Student: The target is the excisionase from Azospirillum, with this sequence: MHSQSHPICVTIKDAVKMIGVGNTKFHELLNSGEIEAVKSGRQTLVLTSSLHKYVENLPRRPIKG

The starting antibody Fv is: VH: QVQLVQSGAEVKKPGSSVKVSCKASGGTIRYGHVSWVRQAPGQGLEWMGWINPEFRTTNYAQKFQGRVIITADESSNTAYMELNSLKSEDTAVYYCAKQFLVIVTSFIGKLNDYLEIWGQGTMVTVSS VL: DIVLTQTPLSLPVSLGDQASISCRSSQSLVDSDGDNDLHWYLQKPGQSPKLLIYKASNRESGVPDRFSGSGSGTDFTLKISRVEAEDLGVYFCSQTADPLTITFGAGTKLELK

Tutor: Every structure and outcome here is a computed prediction, untested by experiment.

Student: Numbering each chain sequentially, is the interaction likely to be reinforced by arginine in place of VH Phe55, with glutamine in place of VL Asp33?

Tutor: No, likely badly undermined. Phe55, in CDR-H2, rests against the target's Met18, Ile19, Leu51 and His52, a largely hydrophobic helical patch, while VL Asp33 only grazes target Thr11 and Lys13. The variant has no reliable pose. A charge on that patch is the natural suspect, though this trial cannot separate the mutations.

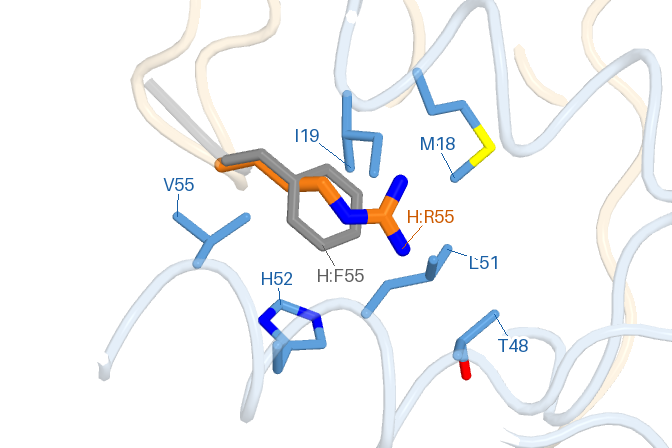
Arginine (orange) in place of VH Phe55 (gray), overlaid on the earlier pose, with target Met18, Ile19, Leu51 and His52 among the blue residues. The close-ups each come from a single predicted structure, whose polar contacts are dashed; the text counts only contacts that most of the models share.

Student: Characterise the effect of phenylalanine in place of VH Leu101, with arginine in place of VH Asp113.

Tutor: Very unfavourable: predicted binding suffers, and the pose becomes uncertain. Both sit in CDR-H3, where Leu101 leans on target Pro7 and Asp113 forms salt bridges with target Lys13 and Lys17. Arginine would plausibly turn that attraction into repulsion, but the bulkier phenylalanine may contribute too.

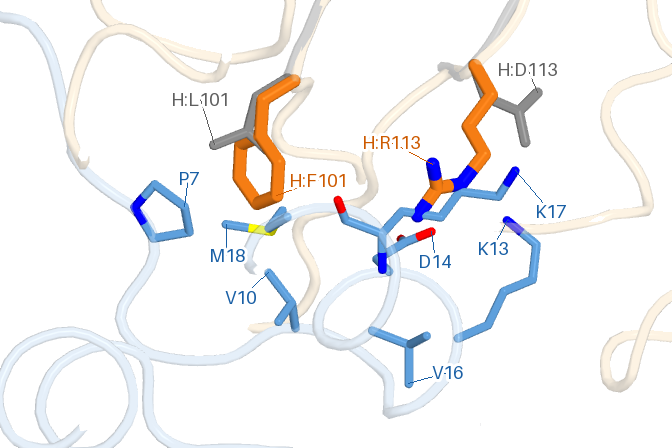
Phenylalanine in place of VH Leu101 and arginine in place of VH Asp113, overlaid on the earlier pose near target Pro7, Lys13 and Lys17.

Student: Is aspartate in place of VH Phe55 likely to make the binder stickier?

Tutor: No, likely far less sticky. Again no trustworthy pose emerges, and here the mutation stands alone. Aspartate is too short to cover the target's Met18, Ile19 and Leu51, and its charge is costly to bury. With arginine also faring badly, I infer that this patch wants a large nonpolar partner.

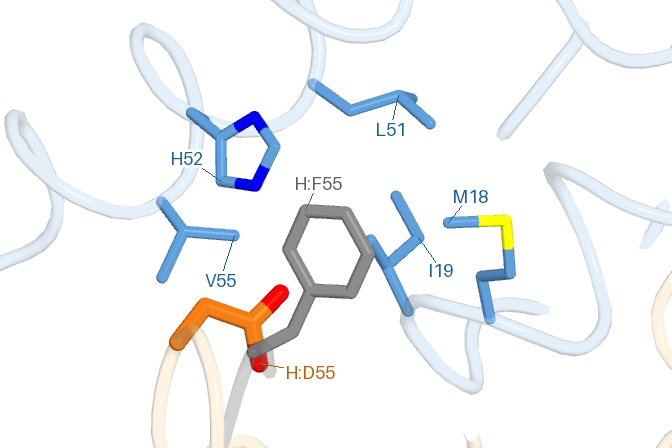
Aspartate in place of VH Phe55, with target Met18, Ile19, Leu51, His52 and Val55.

Student: Is the variant with alanine in place of VH Leu101 going to bind worse, or better?

Tutor: Worse, by prediction. Leucine sits against target Pro7, whereas alanine merely brushes target Ser3. VH Tyr31 picks up target Ser5, apparently without making up the difference. A methyl group probably offers too little nonpolar surface here.

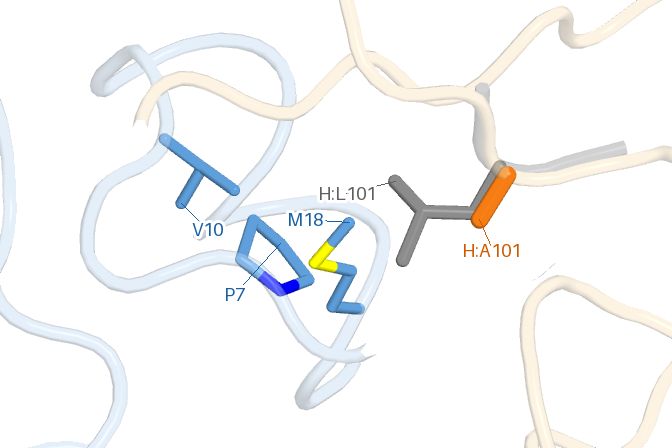
Alanine in place of VH Leu101, with target Pro7, Val10 and Met18.

Student: Frankly, is methionine in place of VH Thr57 good or bad news for binding?

Tutor: Neutral news: predicted binding is about the same, so the starting design remains the incumbent. This CDR-H2 threonine hydrogen-bonds to the backbone of target Met18 and touches target Ile19. Methionine keeps only the Ile19 contact, but VH Trp50 now meets target Gly20 and VH Leu101 meets Met18. That extra packing may offset the lost bond.

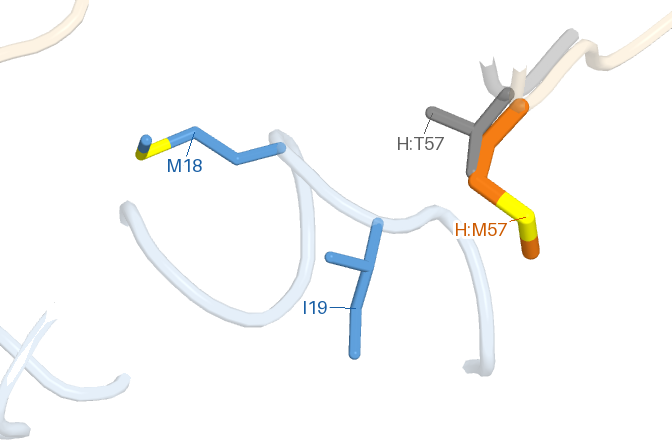
Methionine in place of VH Thr57, with target Met18 and Ile19.

Student: Is binding preserved, improved or reduced with aspartate in place of VH Tyr31?

Tutor: Improved, in the prediction, and this becomes the incumbent. The CDR-H1 tyrosine lies against target His6, while aspartate only skims Gln4 and His6 in the target's N-terminal stretch. The contacts don't explain the gain. Negative charge might suit this lysine-bearing target, but that is conjecture.

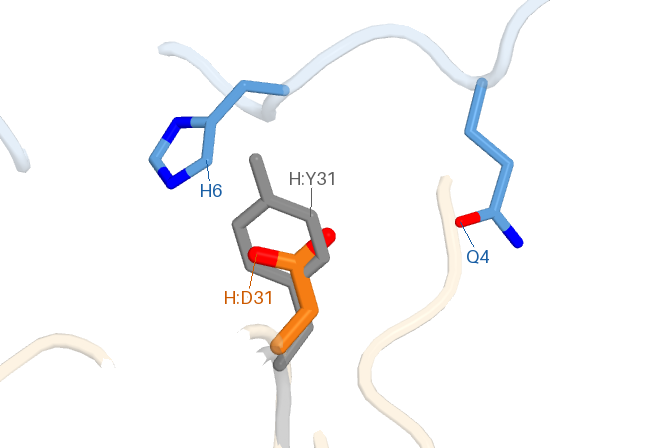
Aspartate in place of VH Tyr31, with target Gln4 and His6.

Student: Is the interaction likely to be reinforced by alanine in place of VH Gly109, with aspartate in place of VL Pro99?

Tutor: Yes, likely reinforced, and both mutations join the incumbent. In CDR-H3, Ala109 keeps glycine's main-chain hydrogen bond with the backbone of target Cys9. In CDR-L3, proline hardly reaches the target, whereas Asp99 settles against target Val16 and hydrogen-bonds to the backbone of target Asn23.

Elsewhere, VH Trp50 gains contact with target Lys17, VH His33 loses its bond to that lysine's backbone, and VH Leu101 and Ile103 leave target Pro7. Aspartate's new contacts are a tempting explanation, but alanine might also steady its loop, so neither gets sole credit.

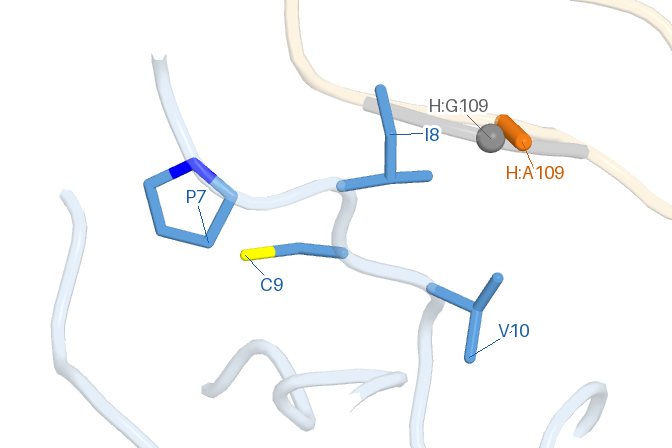
Alanine in place of VH Gly109, with target Pro7, Ile8, Cys9 and Val10.

Student: Characterise the effect of serine in place of VH Ile108, with proline in place of VL Leu100.

Tutor: Strongly unfavourable: modelled binding suffers. Ile108 packs against Leu45 on a target strand, and Leu100 against Gly20 in a target loop. Serine only grazes target Ile8 and Cys9, and proline makes no lasting contact. VL Asp98 also loses its backbone bond to target Lys17, and VL Asp99 leaves target Val16. Lost hydrophobic packing, a reshaped CDR-L3, or both could be responsible.

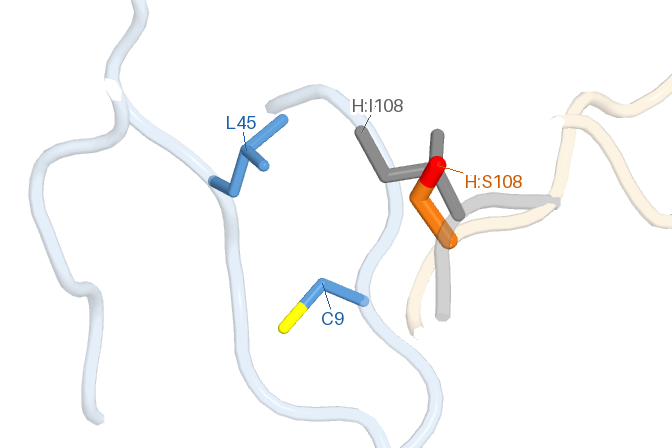
Serine in place of VH Ile108, with target Cys9 and Leu45.

Student: Is tyrosine in place of VL Ser32, with asparagine in place of VL Asp99, likely to make the binder stickier?

Tutor: No, likely much less sticky. Ser32, in CDR-L1, only brushes target Lys13, and tyrosine finds no stable contact. Asn99 keeps neither the packing on target Val16 nor the bond to target Asn23. VL Asp37 gains a salt bridge with Lys13, but VL Asp98 loses its bond to target Lys17. Since asparagine is close to aspartate in shape, the charge may matter, although the tyrosine confounds that reading.

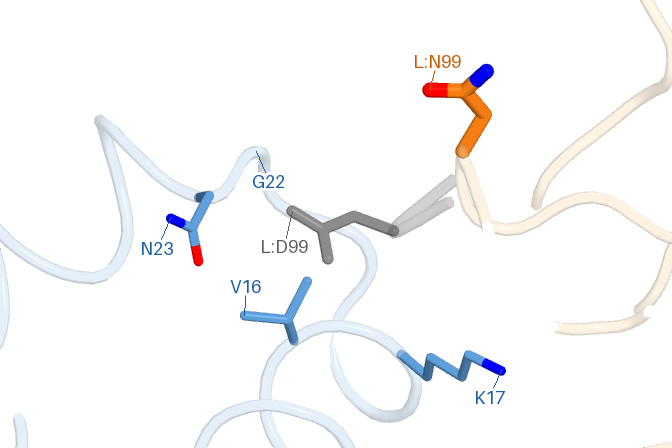
Asparagine in place of VL Asp99, with target Val16, Lys17, Gly22 and Asn23.

Student: Is the variant with tyrosine in place of VH Asp31 going to bind worse, or better?

Tutor: Far worse, as modelled. Neither residue holds a steady target contact in this background. VH His33 regains its bond to the backbone of target Lys17, while VH Asp113 stops packing on that lysine and VL Asp98 loses its bond to it. The reversal agrees with the earlier preference for aspartate, and suggests an indirect effect.

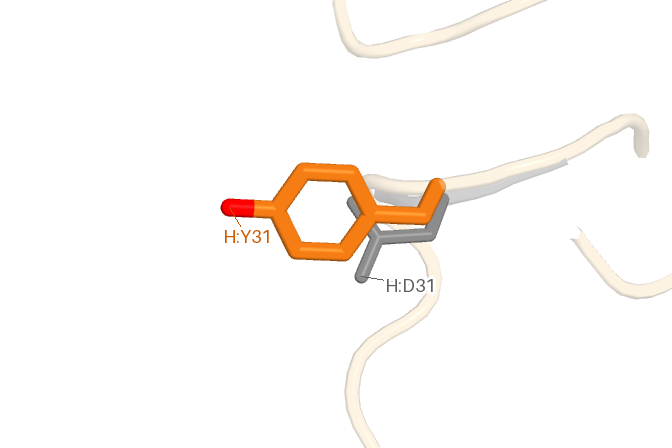
Tyrosine in place of VH Asp31, with no target residue near enough to draw.

Student: Frankly, is isoleucine in place of VH Thr57 good or bad news?

Tutor: Bad news: binding is expected to suffer. Isoleucine still touches target Ile19 but has no hydroxyl to bond with the backbone of target Met18. VH His33 does regain its bond to target Lys17. Methionine gave up the same Met18 bond at no clear cost in an earlier background, so perhaps its flexible chain allows compensating packing that branched isoleucine does not.

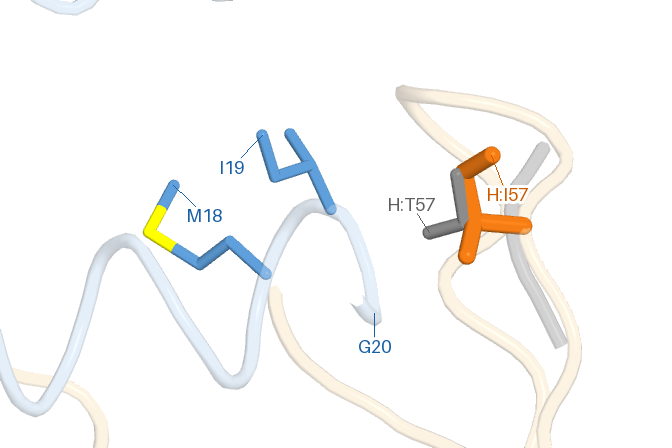
Isoleucine in place of VH Thr57, with target Met18, Ile19 and Gly20.

Student: Is binding preserved, improved or reduced with tyrosine in place of VH Lys110 and histidine in place of VL Asp99?

Tutor: Greatly reduced, in the prediction, with no dependable pose. Lys110, in CDR-H3, sits near the like charge of target Lys13, so removing it might seem helpful. But Asp99, with its hold on target Val16 and Asn23, goes too. Both trials that replace that aspartate fare badly, which is suggestive, though neither isolates it.

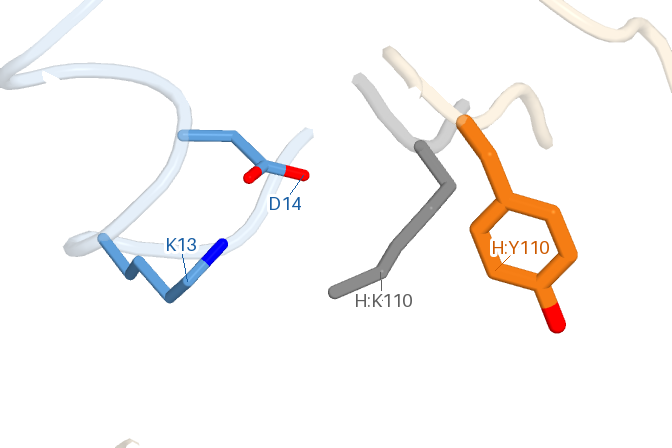
Tyrosine in place of VH Lys110, overlaid on the earlier pose beside target Lys13 and Asp14.

Student: Is the interaction likely to be reinforced by asparagine in place of VH His33, with threonine in place of VH Asn59?

Tutor: Yes, likely reinforced, and the pair enters the incumbent. In CDR-H1, His33 simply rests on target Lys17, whereas Asn33 hydrogen-bonds to its backbone. Position 59, in CDR-H2, only skims target Gly20 either way. VH Trp50 also gains a bond to the Lys17 backbone, and VH Phe107 meets target Pro7. A smaller amide may give better access to that backbone, but threonine's share is unknown.

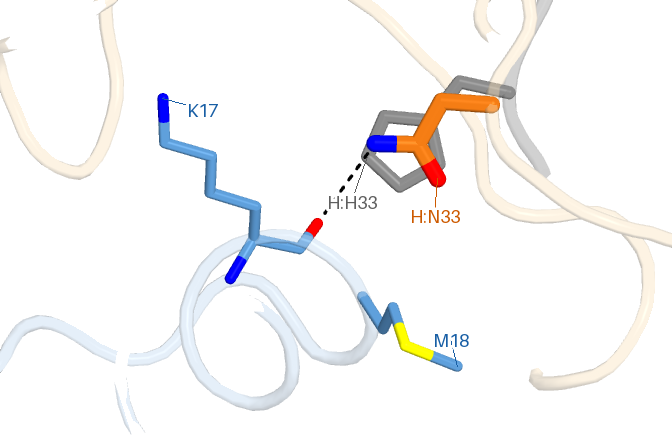
Asparagine in place of VH His33, with target Lys17 and Met18.

Student: Characterise the effect of arginine in place of VH Asp31, with proline in place of VH Leu111.

Tutor: Very unfavourable: computed binding suffers. Asp31 now touches target Met1, and arginine loses that contact. Leu111, in CDR-H3, lies against target Asp14 and Lys17 and bonds to Asp14 through its backbone. Proline, which lacks a backbone NH, loses the bond and rests on Asp14 and target Met18. VH Trp50's bond to Lys17 also disappears, as does the packing of VH Leu101 on Met18 and VH Phe107 on target Pro7. Either mutation could be to blame.

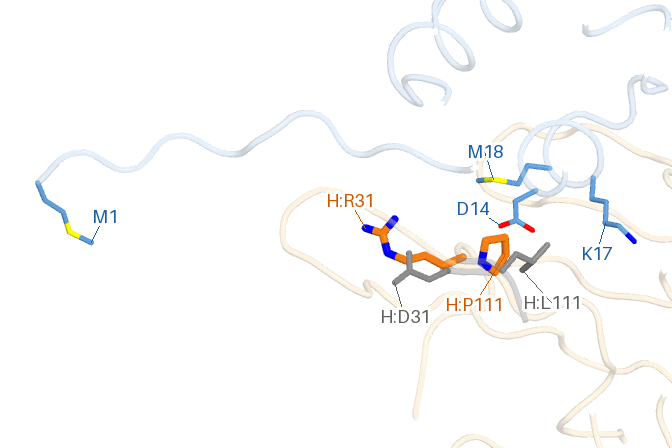
Proline in place of VH Leu111 and arginine in place of VH Asp31, with target Met1, Asp14, Lys17 and Met18.

Student: Is isoleucine in place of VH Leu111 likely to make the binder stickier?

Tutor: No, likely far less sticky. Isoleucine touches target Met18, giving up leucine's backbone bond to target Asp14 and its packing on Asp14 and Lys17. VL Asp99 gains a backbone bond to that lysine, but VH Leu101 leaves Met18 and VH Phe107 leaves target Pro7. Like proline, isoleucine crowds the main chain, so I infer that shape matters here beyond hydrophobicity.

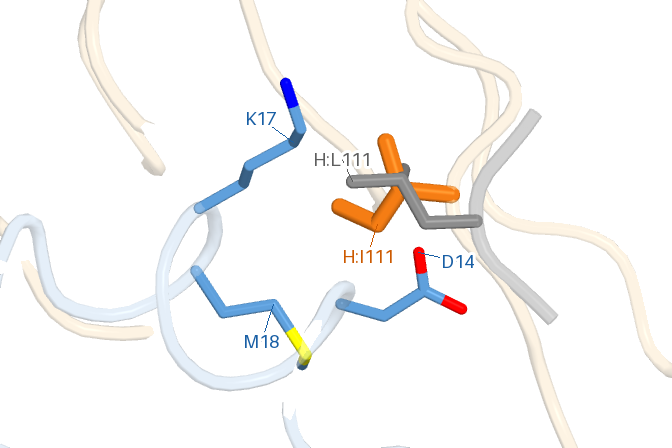
Isoleucine in place of VH Leu111, with target Asp14, Lys17 and Met18.

Student: Which design comes out best overall?

Tutor: The incumbent with VH Asp31, Asn33, Thr59 and Ala109, plus VL Asp99. It is predicted to bind far better than the start, with a confidently modelled interface: VH: QVQLVQSGAEVKKPGSSVKVSCKASGGTIRDGNVSWVRQAPGQGLEWMGWINPEFRTTTYAQKFQGRVIITADESSNTAYMELNSLKSEDTAVYYCAKQFLVIVTSFIAKLNDYLEIWGQGTMVTVSS VL: DIVLTQTPLSLPVSLGDQASISCRSSQSLVDSDGDNDLHWYLQKPGQSPKLLIYKASNRESGVPDRFSGSGSGTDFTLKISRVEAEDLGVYFCSQTADDLTITFGAGTKLELK

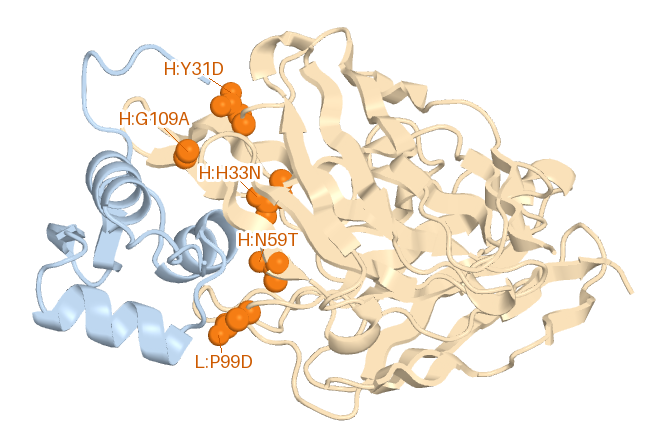
The final complex, with the target pale blue, the binder pale orange and the side chains changed from the start as orange spheres.

Student: So what does this target want from a binder?

Tutor: The predictions favour a large nonpolar residue at VH 55, phenylalanine here, over the target's Met18, Ile19, Leu51, His52 and Val55. They favour leucine at VH 111 against target Asp14 and Lys17, and more than alanine at VH 101. The best design meets target Lys13 and Lys17 with acids, VH Asp113 and VL Asp31, and the Lys17 backbone with VH Asn33 and Trp50. Its VH Phe107 and Ala109 pair backbones with target Cys9.

Aspartate is favoured over tyrosine at VH 31, for unclear reasons. VH 57 suits threonine, with methionine tolerated. VL Asp99, VL Leu100 and VH Ile108 look worth keeping, though, as with VH Asp113, the evidence comes from paired mutations. The predictions argue against charge at VH 55, isoleucine at VH 57 or 111 and, more tentatively, proline at VH 111 or VL 100 and positive charge facing the target's lysines.